The target is calpastatin, possibly a single domain of it.

Target sequence: MTDSTDPHDLNRFVAAQRDAYDQALAELRAGRKRSHWMWYIFPQIEGLGFSALSRRYAITDRAEAEAYLRHPLLGTRLRECAEAVLAIDGRSAREILGAPDDRKLRSCATLFAGVSAPGSVFHRLLDRYFDGQPDPRTACRLGQGPGEASSGG

Starting nanobody, numbered sequentially along the chain: QVQLVESGGGSVQAGGSLRLSCAASGVTVSDSGMGWFRQAPGKQREFVAAIPPGNGETYYADSVKGRFTITRDNAKNTMYLQMDSLKPEDTAVYYCNADTLDEGGDTAEYWGQGTQVTVSS

Folding the sequences together gives this model.
Amino acid sequence: MTDSTDPHDLNRFVAAQRDAYDQALAELRAGRKRSHWMWYIFPQIEGLGFSALSRRYAITDRAEAEAYLRHPLLGTRLRECAEAVLAIDGRSAREILGAPDDRKLRSCATLFAGVSAPGSVFHRLLDRYFDGQPDPRTACRLGQGPGEASSGG
Amino acid sequence: QVQLVESGGGSVQAGGSLRLSCAASGVTVSDSGMGWFRQAPGKQREFVAAIPPGNGETYYADSVKGRFTITRDNAKNTMYLQMDSLKPEDTAVYYCNADTLDEGGDTAEYWGQGTQVTVSS
Repeated sequence: MTDSTDPHDLNRFVAAQRDAYDQALAELRAGRKRSHWMWYIFPQIEGLGFSALSRRYAITDRAEAEAYLRHPLLGTRLRECAEAVLAIDGRSAREILGAPDDRKLRSCATLFAGVSAPGSVFHRLLDRYFDGQPDPRTACRLGQGPGEASSGG
Repeated sequence: QVQLVESGGGSVQAGGSLRLSCAASGVTVSDSGMGWFRQAPGKQREFVAAIPPGNGETYYADSVKGRFTITRDNAKNTMYLQMDSLKPEDTAVYYCNADTLDEGGDTAEYWGQGTQVTVSS
């Protein structure tokens, strides 16, 4: 049940991060992901993953992404994690996150860059790790509007 | 090599119970996102239940809340789905799903072959 003060059920991310956030941030600051938290630390737009957790923590549309960034806890944490990745010297996204979590970072950065002012930390992630190239699947789904693309696969 | 093997399916009368098992090899269940999906004939595969790695919260489809419980046994590297108060609409093939992390840092999604659950009235 989605309550009117949390129409996107962002509380699902708050709950997931309660026990996982400190470990995720510590691993990023150490320069290497070693446990499985990608779904709810660097979320992707809906339609890209099909596992139970990929579906649970998918961002439905532009409006949810905007709400995520405005959320006082979740937005702060997402920017903090993105800055931690940018601070790593001498490693590729693949070396930091493994595959395909490196591509999930690209997807996440594309999504949140799409709802941020130019020069955001998400634009910088794309520039630093992905040659400035957005994830075309994410860009396509943002162009299609909410809810239309998920049923088409 | 990752392998997910479901068992515990079968036929049961409405109101009855079954416990499904998903035994994993090649991955550690406690480090993985795990879940159950089901597919009835002529319908799309639908989510049933999930258990995240570590101490994260389990969650369930609305249609099974209060009747189904997902758990795992880390010592046996096995995930379970306890299904109580079964209804004919629970009839489906049930699939185990894993979103795994290997020692090299790579992730992958795996699916079992499915186990049939048939609930008769």

All structures and binding changes described here come from computer prediction, and none has been measured at the bench.

## Variant 1: positions 34 and 57

The binder takes leucine in place of Met34 and aspartate in place of Glu57. Predicted affinity is about the same as that of the reference, the best design so far, which here is the starting nanobody. In CDR1, leucine grazes the target's Ala52 just as methionine does. In CDR2, the shorter acid trades a faint contact with the target's Ala15 for a salt bridge to its Arg18. Exposed ion pairs compete with water, which may explain the lack of benefit, and neither substitution is kept.

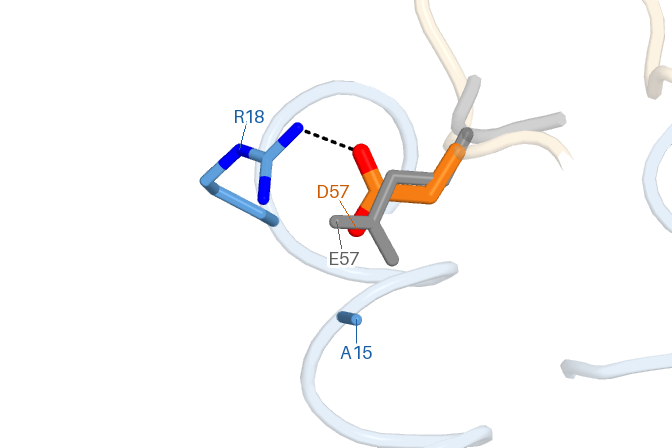
Aspartate in place of Glu57 beside the target's Ala15 and Arg18, with the old side chain gray, the new one orange and target residues blue. Dashes in these pictures mark polar contacts in a single prediction; some don't hold up in repeat predictions, and the text doesn't count them.

## Variant 2: positions 52 and 55

With isoleucine in place of Pro52 and serine in place of Asn55, both in CDR2, the binder underperforms in silico. Isoleucine rests against the target's Leu53, as proline does, while serine loses the asparagine's marginal contact with the target's Asp19. These small differences do not clearly explain the decline, and the reference stands.

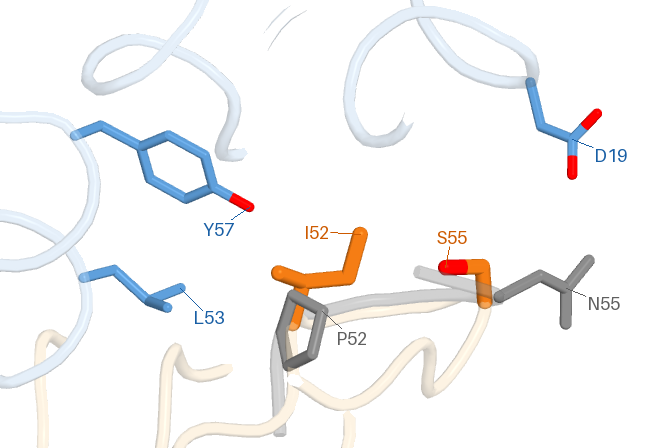
Isoleucine in place of Pro52 and serine in place of Asn55, with the target's Asp19, Leu53 and Tyr57.

## Variant 3: position 57

Leucine in place of the binder's Glu57 is predicted to be tolerated, without gain. Both side chains only brush the target's Ala15, so the negative charge appears dispensable at this edge of the interface. The reference keeps its glutamate.

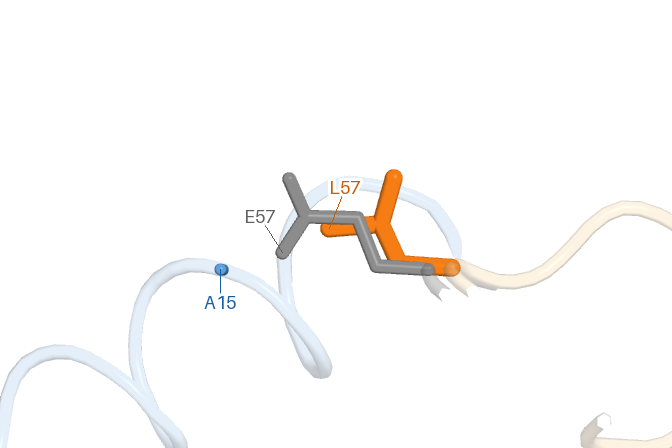
Leucine in place of Glu57, next to the target's Ala15.

## Variant 4: position 52

Threonine in place of the binder's Pro52 leaves predicted affinity essentially unchanged. Threonine reaches the target's Tyr57 as well as Leu53, and the binder's Asn55 and Glu57 settle against the target's Asp19 and Ala15, respectively. In CDR3, however, Glu109 loses its packing and backbone hydrogen bond with the target's Phe50. Gains in one loop may offset losses in the other, and the substitution is not adopted.

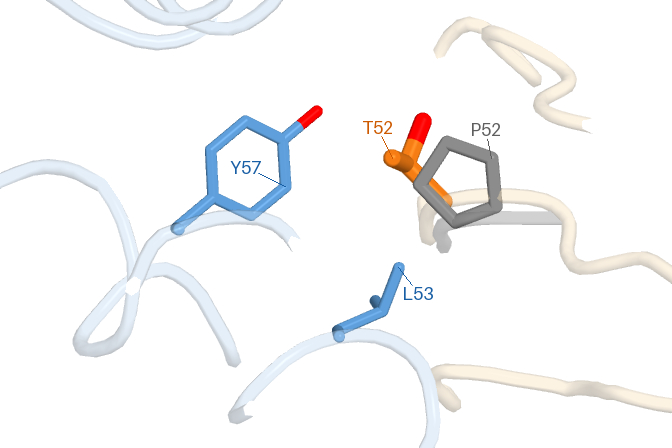
Threonine in place of Pro52, with the target's Leu53 and Tyr57.

## Variant 5: positions 57, 59 and 106

This variant combines leucine in place of Glu57, phenylalanine in place of Tyr59 and isoleucine in place of Asp106. It underperforms badly in silico and is dropped. No reliable binding arrangement emerges, so only the old contacts can be read. Tyr59, in CDR2, lies against the target's Arg56, and Asp106, in CDR3, touches the target's Ala99 and hydrogen-bonds to its backbone. Since Leu57 is tolerated alone, suspicion falls on the other substitutions or on the combination.

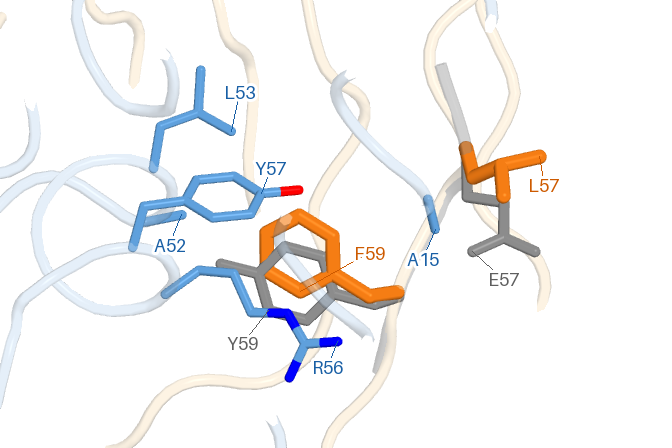
Phenylalanine in place of Tyr59 and leucine in place of Glu57, with the target's Ala15, Ala52, Leu53, Arg56 and Tyr57.

## Variant 6: positions 55 and 106

Serine in place of Asn55, together with isoleucine in place of Asp106, is predicted to be severely damaging. Again the binder cannot be placed with confidence, and the reference stays. Isoleucine's side chain cannot make the aspartate's hydrogen bond to the target's Ala99, which may matter when nothing compensates, although this variant does not separate the two substitutions.

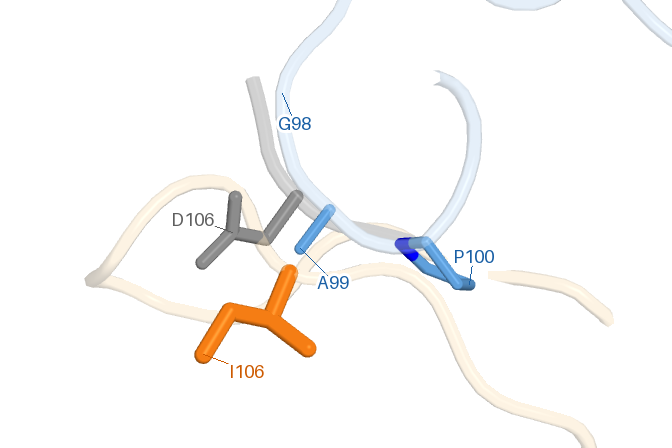
Isoleucine in place of Asp106, beside the target's Gly98, Ala99 and Pro100.

## Variant 7: positions 52, 58 and 106

Here the binder has isoleucine in place of Pro52, proline in place of Thr58 and isoleucine in place of Asp106. Predicted affinity is far lower, and the set is discarded. Thr58, in CDR2, has no lasting target contact to lose, and the modelled complex is too uncertain to show new ones. Ile106 is common to the last three variants, but has not been tried alone.

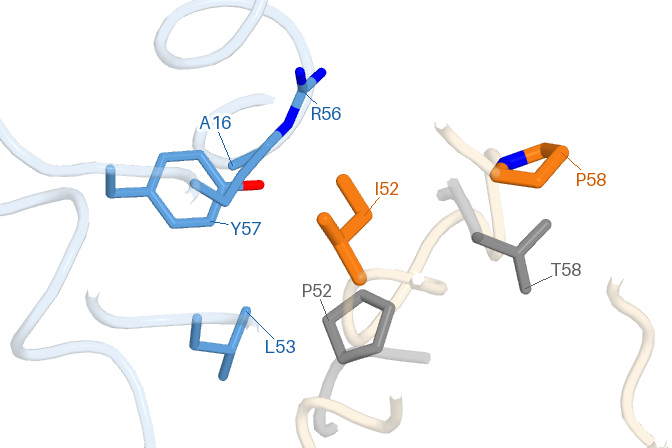
Isoleucine in place of Pro52 and proline in place of Thr58, with the target's Ala16, Leu53, Arg56 and Tyr57.

## Variant 8: positions 57 and 59

Carrying leucine in place of Glu57 and phenylalanine in place of Tyr59, the binder outperforms the reference in silico and replaces it. Leu57 merely skims the target's Arg18. Phe59 retains the contact with the target's Arg56 and adds one with Leu53 on the same helix. Because Leu57 alone is neutral, the phenylalanine probably drives the gain, perhaps because a ring without a hydroxyl sits more easily against a nonpolar neighbor. Variant 5 differs only by Ile106, which is therefore predicted to be damaging in that setting.

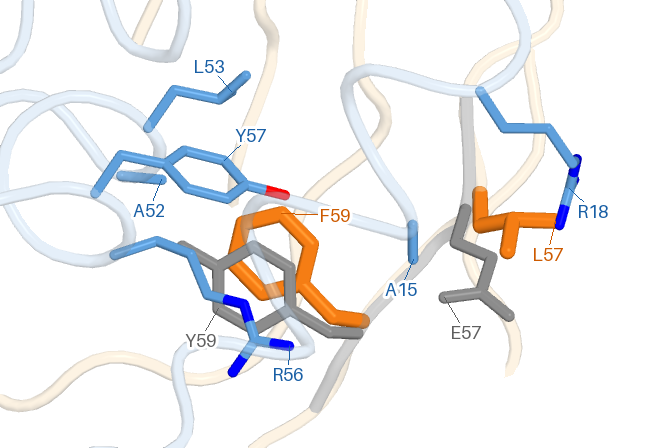
Phenylalanine in place of Tyr59 and leucine in place of Glu57, with the target's Ala15, Arg18, Ala52, Leu53, Arg56 and Tyr57.

## Variant 9: positions 104, 105 and 109

CDR3 receives histidine in place of Gly104, aspartate in place of Gly105 and aspartate in place of Glu109. The set is expected to hurt greatly and is not kept. In the reference, Gly104 has no persistent partner, Gly105 skirts the target's Leu97, Gly98 and Ala99, and Glu109 hydrogen-bonds to the backbone of the target's Phe50 and Ser51. Losing the glycines could restrict the loop's shape, and the shorter acid could fall short of its partners. With no dependable model of the complex, the cause remains open.

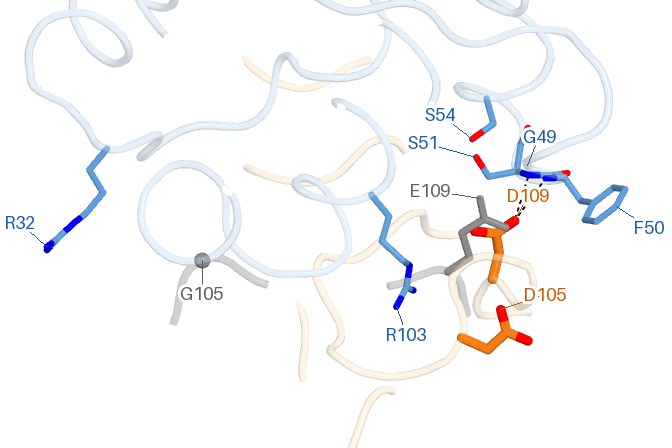
Aspartate in place of both Glu109 and Gly105, with the target's Arg32, Gly49, Phe50, Ser51, Ser54 and Arg103.

## Variant 10: positions 100 and 106

Predicted affinity is lower with serine in place of Thr100 and glutamate in place of Asp106, so the reference holds. Serine, like threonine, only grazes the target's His36. The longer acid still touches the target's Ala99, but gives up the hydrogen bond to its backbone and forms a salt bridge with the target's Arg94. The ion pair may be poor compensation for holding the two loops together, though a cost from serine cannot be excluded.

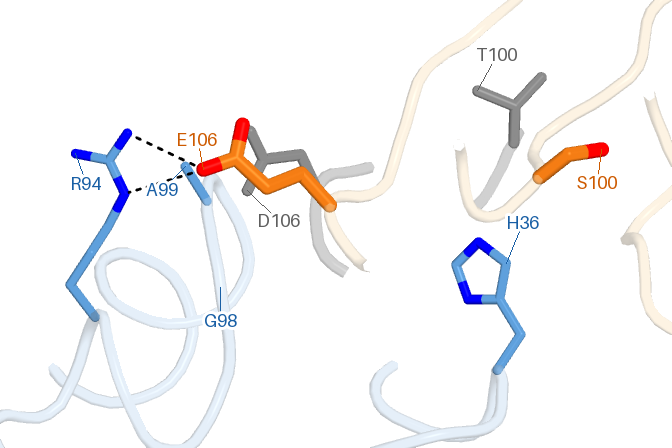
Glutamate in place of Asp106 and serine in place of Thr100, with the target's His36, Arg94, Gly98 and Ala99.

## Variant 11: position 35

Asparagine in place of the binder's Gly35 is predicted to be highly damaging and is set aside. This CDR1 glycine lies just within reach of the target's Ala52, which also meets the binder's framework residues Phe37 and Phe47. No convincing complex is obtained, plausibly because asparagine crowds the space that receives the target's helix.

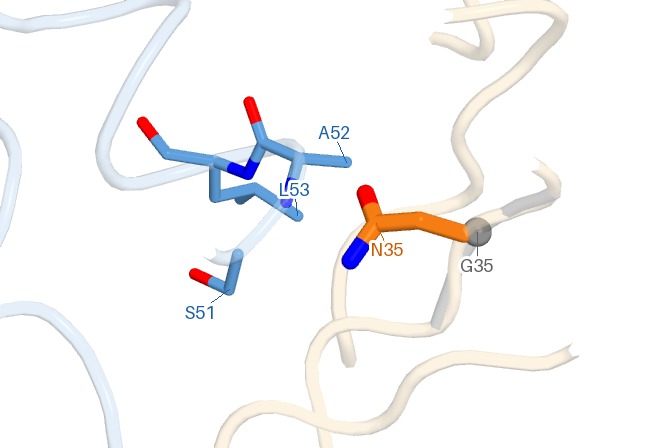
Asparagine in place of Gly35, laid onto the reference's pose, with the target's Ser51, Ala52 and Leu53.

## Variant 12: positions 52, 55 and 106

Isoleucine in place of Pro52, serine in place of Asn55 and isoleucine in place of Asp106 are together predicted to be advantageous, and this variant becomes the reference. Ile52 spans the target's Ala16 and Leu53, Ser55 fits against its Asp19, and Ile106 leans on its Ala99. The binder's Pro53 and Leu57 gain packing with the target's His36 and Ala15, respectively. A new backbone-to-backbone hydrogen bond joins Gly105 to the target's Ala99, possibly standing in for the one Asp106 supplied.

There are losses too. The binder's Phe37 leaves the target's Arg55, Glu109 no longer lies against the target's Phe50, and Thr107 gives up its hydrogen bond to the target's Asp101. All three substitutions appear in earlier variants that underperform in silico, so the benefit seems to depend on their combination with each other and with Leu57 and Phe59.

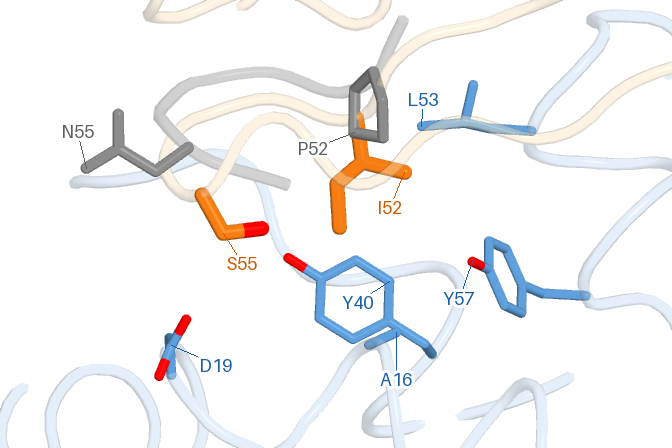
Isoleucine in place of Pro52 and serine in place of Asn55, with the target's Ala16, Asp19, Tyr40, Leu53 and Tyr57.

## Variant 13: position 33

With proline in place of Gly33, in CDR1, predicted affinity falls sharply and the reference is retained. The glycine makes light contact with the target's Trp39 and Leu53. Proline adds bulk and constrains the backbone, and either could disturb this close approach, but the variant yields no trustworthy structure to tell which.

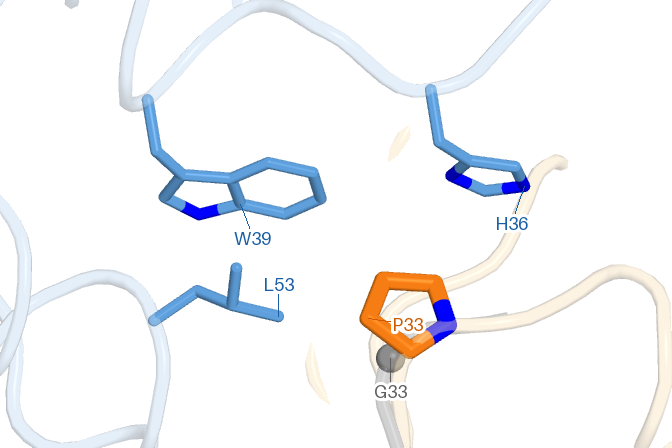
Proline in place of Gly33, with the target's His36, Trp39 and Leu53.

## Variant 14: positions 101 and 109

Aspartate in place of Leu101 and leucine in place of Glu109, both in CDR3, are expected to hurt substantially and are not adopted. Leu101 lies against the target's Ser35 and His36. Its replacement forms a salt bridge with the target's Lys104, but also sits near the like charge of the target's own Asp101. Leu109 touches the target's Phe50 as well as Ser51.

The binder shifts on the target, its Asp99 losing hydrogen bonds to the target's His36 and its Ile52 parting from the target's Ala16. Lost packing and charge repulsion at position 101 are a plausible cause, though Leu109 may contribute.

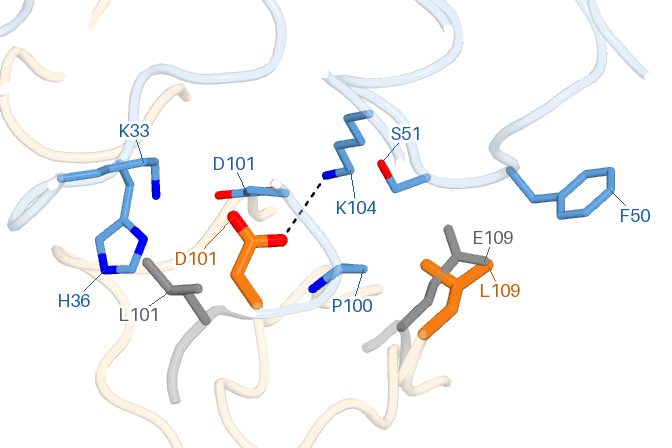
Aspartate in place of Leu101 and leucine in place of Glu109, with the old binder laid onto the new pose near the target's Lys33, His36, Phe50, Ser51, Pro100, Asp101 and Lys104.

## Variant 15: positions 52 and 107

A binder with phenylalanine in place of Ile52 and aspartate in place of Thr107 underperforms by a wide margin in silico, leaving the reference unchanged. Ile52 fits between the target's Ala16 and Leu53, where an aromatic ring may be too large. Thr107 touches the target's His36 and pairs with the backbone of its Ala99, so an acid here would lie near the target's Asp101. Both explanations are tentative, as the binder finds no well-defined placement.

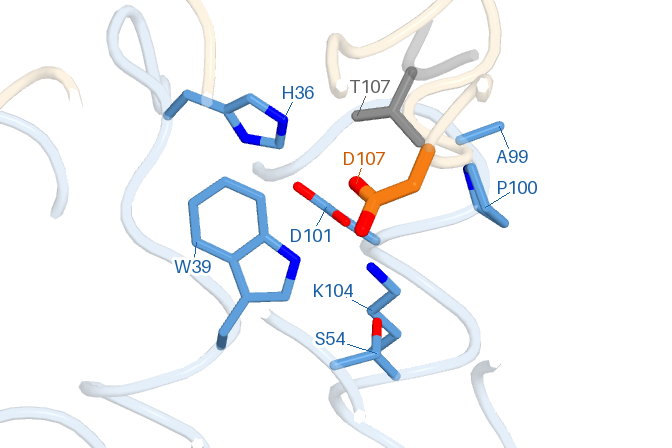
Aspartate in place of Thr107, laid onto the reference's pose, with the target's His36, Trp39, Ser54, Ala99, Pro100, Asp101 and Lys104.

## Variant 16: position 58

Proline in place of the binder's Thr58 is expected to help, and it is carried into the reference. Neither residue makes sustained contact with the target, yet the binder's Ile52 now reaches the target's Tyr57 and its Thr107 meets the target's Pro100. The effect is presumably indirect, with proline steadying the backbone between Leu57 and Phe59. Every substitution from variant 7 is now present, which shows how much their predicted effect depends on the surrounding sequence.

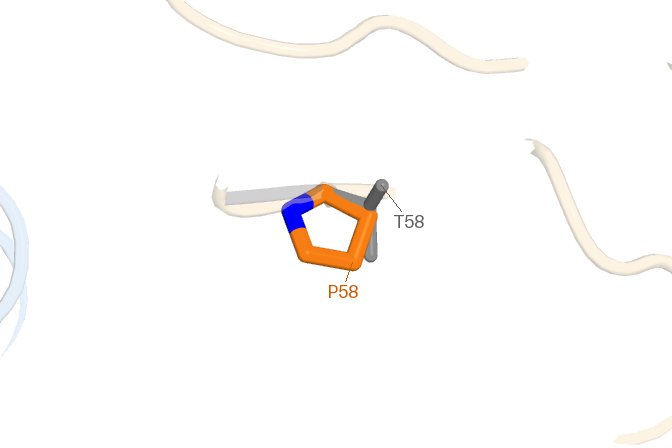
Proline in place of Thr58, with no target residue near enough to be drawn.

## Variant 17: positions 53, 100 and 101

Glutamine in place of Pro53, tyrosine in place of Thr100 and methionine in place of Leu101 give a much lower predicted affinity, and none is kept. All three original residues face the same target loop: Pro53 rests on His36 and Trp39, Thr100 brushes His36, and Leu101 covers Ser35 and His36. Longer or bulkier side chains may spoil this fit, but the complex is too poorly defined to assign blame.

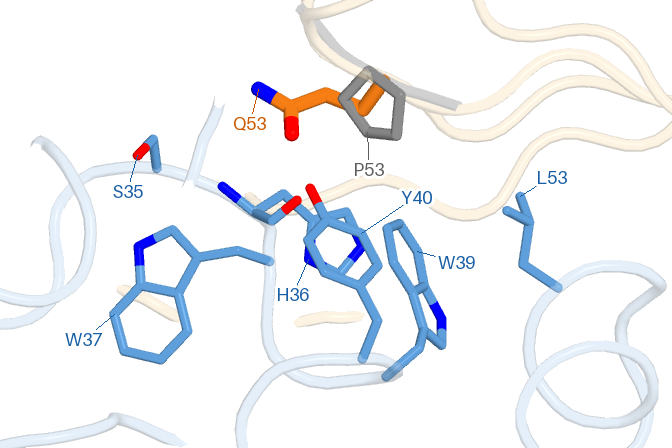
Glutamine in place of Pro53, with the target's Ser35, His36, Trp37, Trp39, Tyr40 and Leu53.

## What the target asks of a binder

The best design overall is variant 16, which carries Ile52, Ser55, Leu57, Pro58, Phe59 and Ile106. It far outperforms the starting nanobody in silico, and its interface is predicted with confidence.

Final sequence: QVQLVESGGGSVQAGGSLRLSCAASGVTVSDSGMGWFRQAPGKQREFVAAIIPGSGLPFYADSVKGRFTITRDNAKNTMYLQMDSLKPEDTAVYYCNADTLDEGGITAEYWGQGTQVTVSS

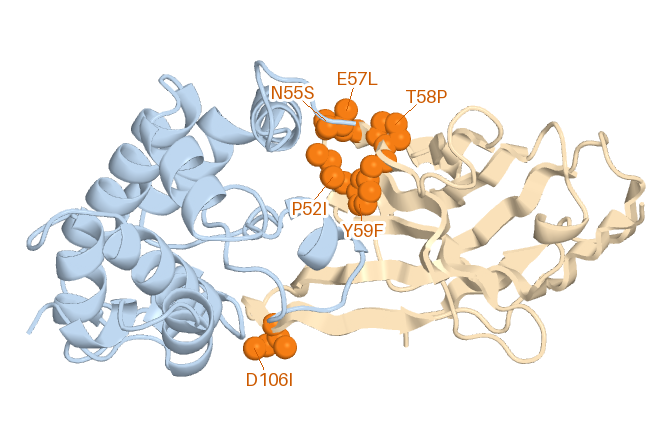
The final complex, with the target pale blue, the binder pale orange and the side chains that differ from the start shown as orange spheres.

The predictions favor nonpolar cover for the target's helix at Ala52 and Leu53, supplied by the binder's Phe37, Phe47, Phe59 and a medium-sized Ile52, with proline at 58 as indirect support. Ser55 and Leu57 line the edge, at the target's Asp19 and Ala15. Around the target's His36 and Trp39, the favored arrangement is compact packing from Pro53 and Leu101, with the binder's Asp99 hydrogen-bonding to the target's His36 and Ser51. The target's Ala99 is held through the backbones of Gly105 and Thr107, with Ile106 alongside, although that isoleucine is favored only in company with the CDR2 substitutions.

The predictions argue for keeping the binder's Gly33 and Gly35 and, less directly, for avoiding acids near the target's Asp101 and extra bulk at position 52 or around the target's His36. No variant with a new salt bridge improves on its reference, whereas each predicted gain comes with added nonpolar contact.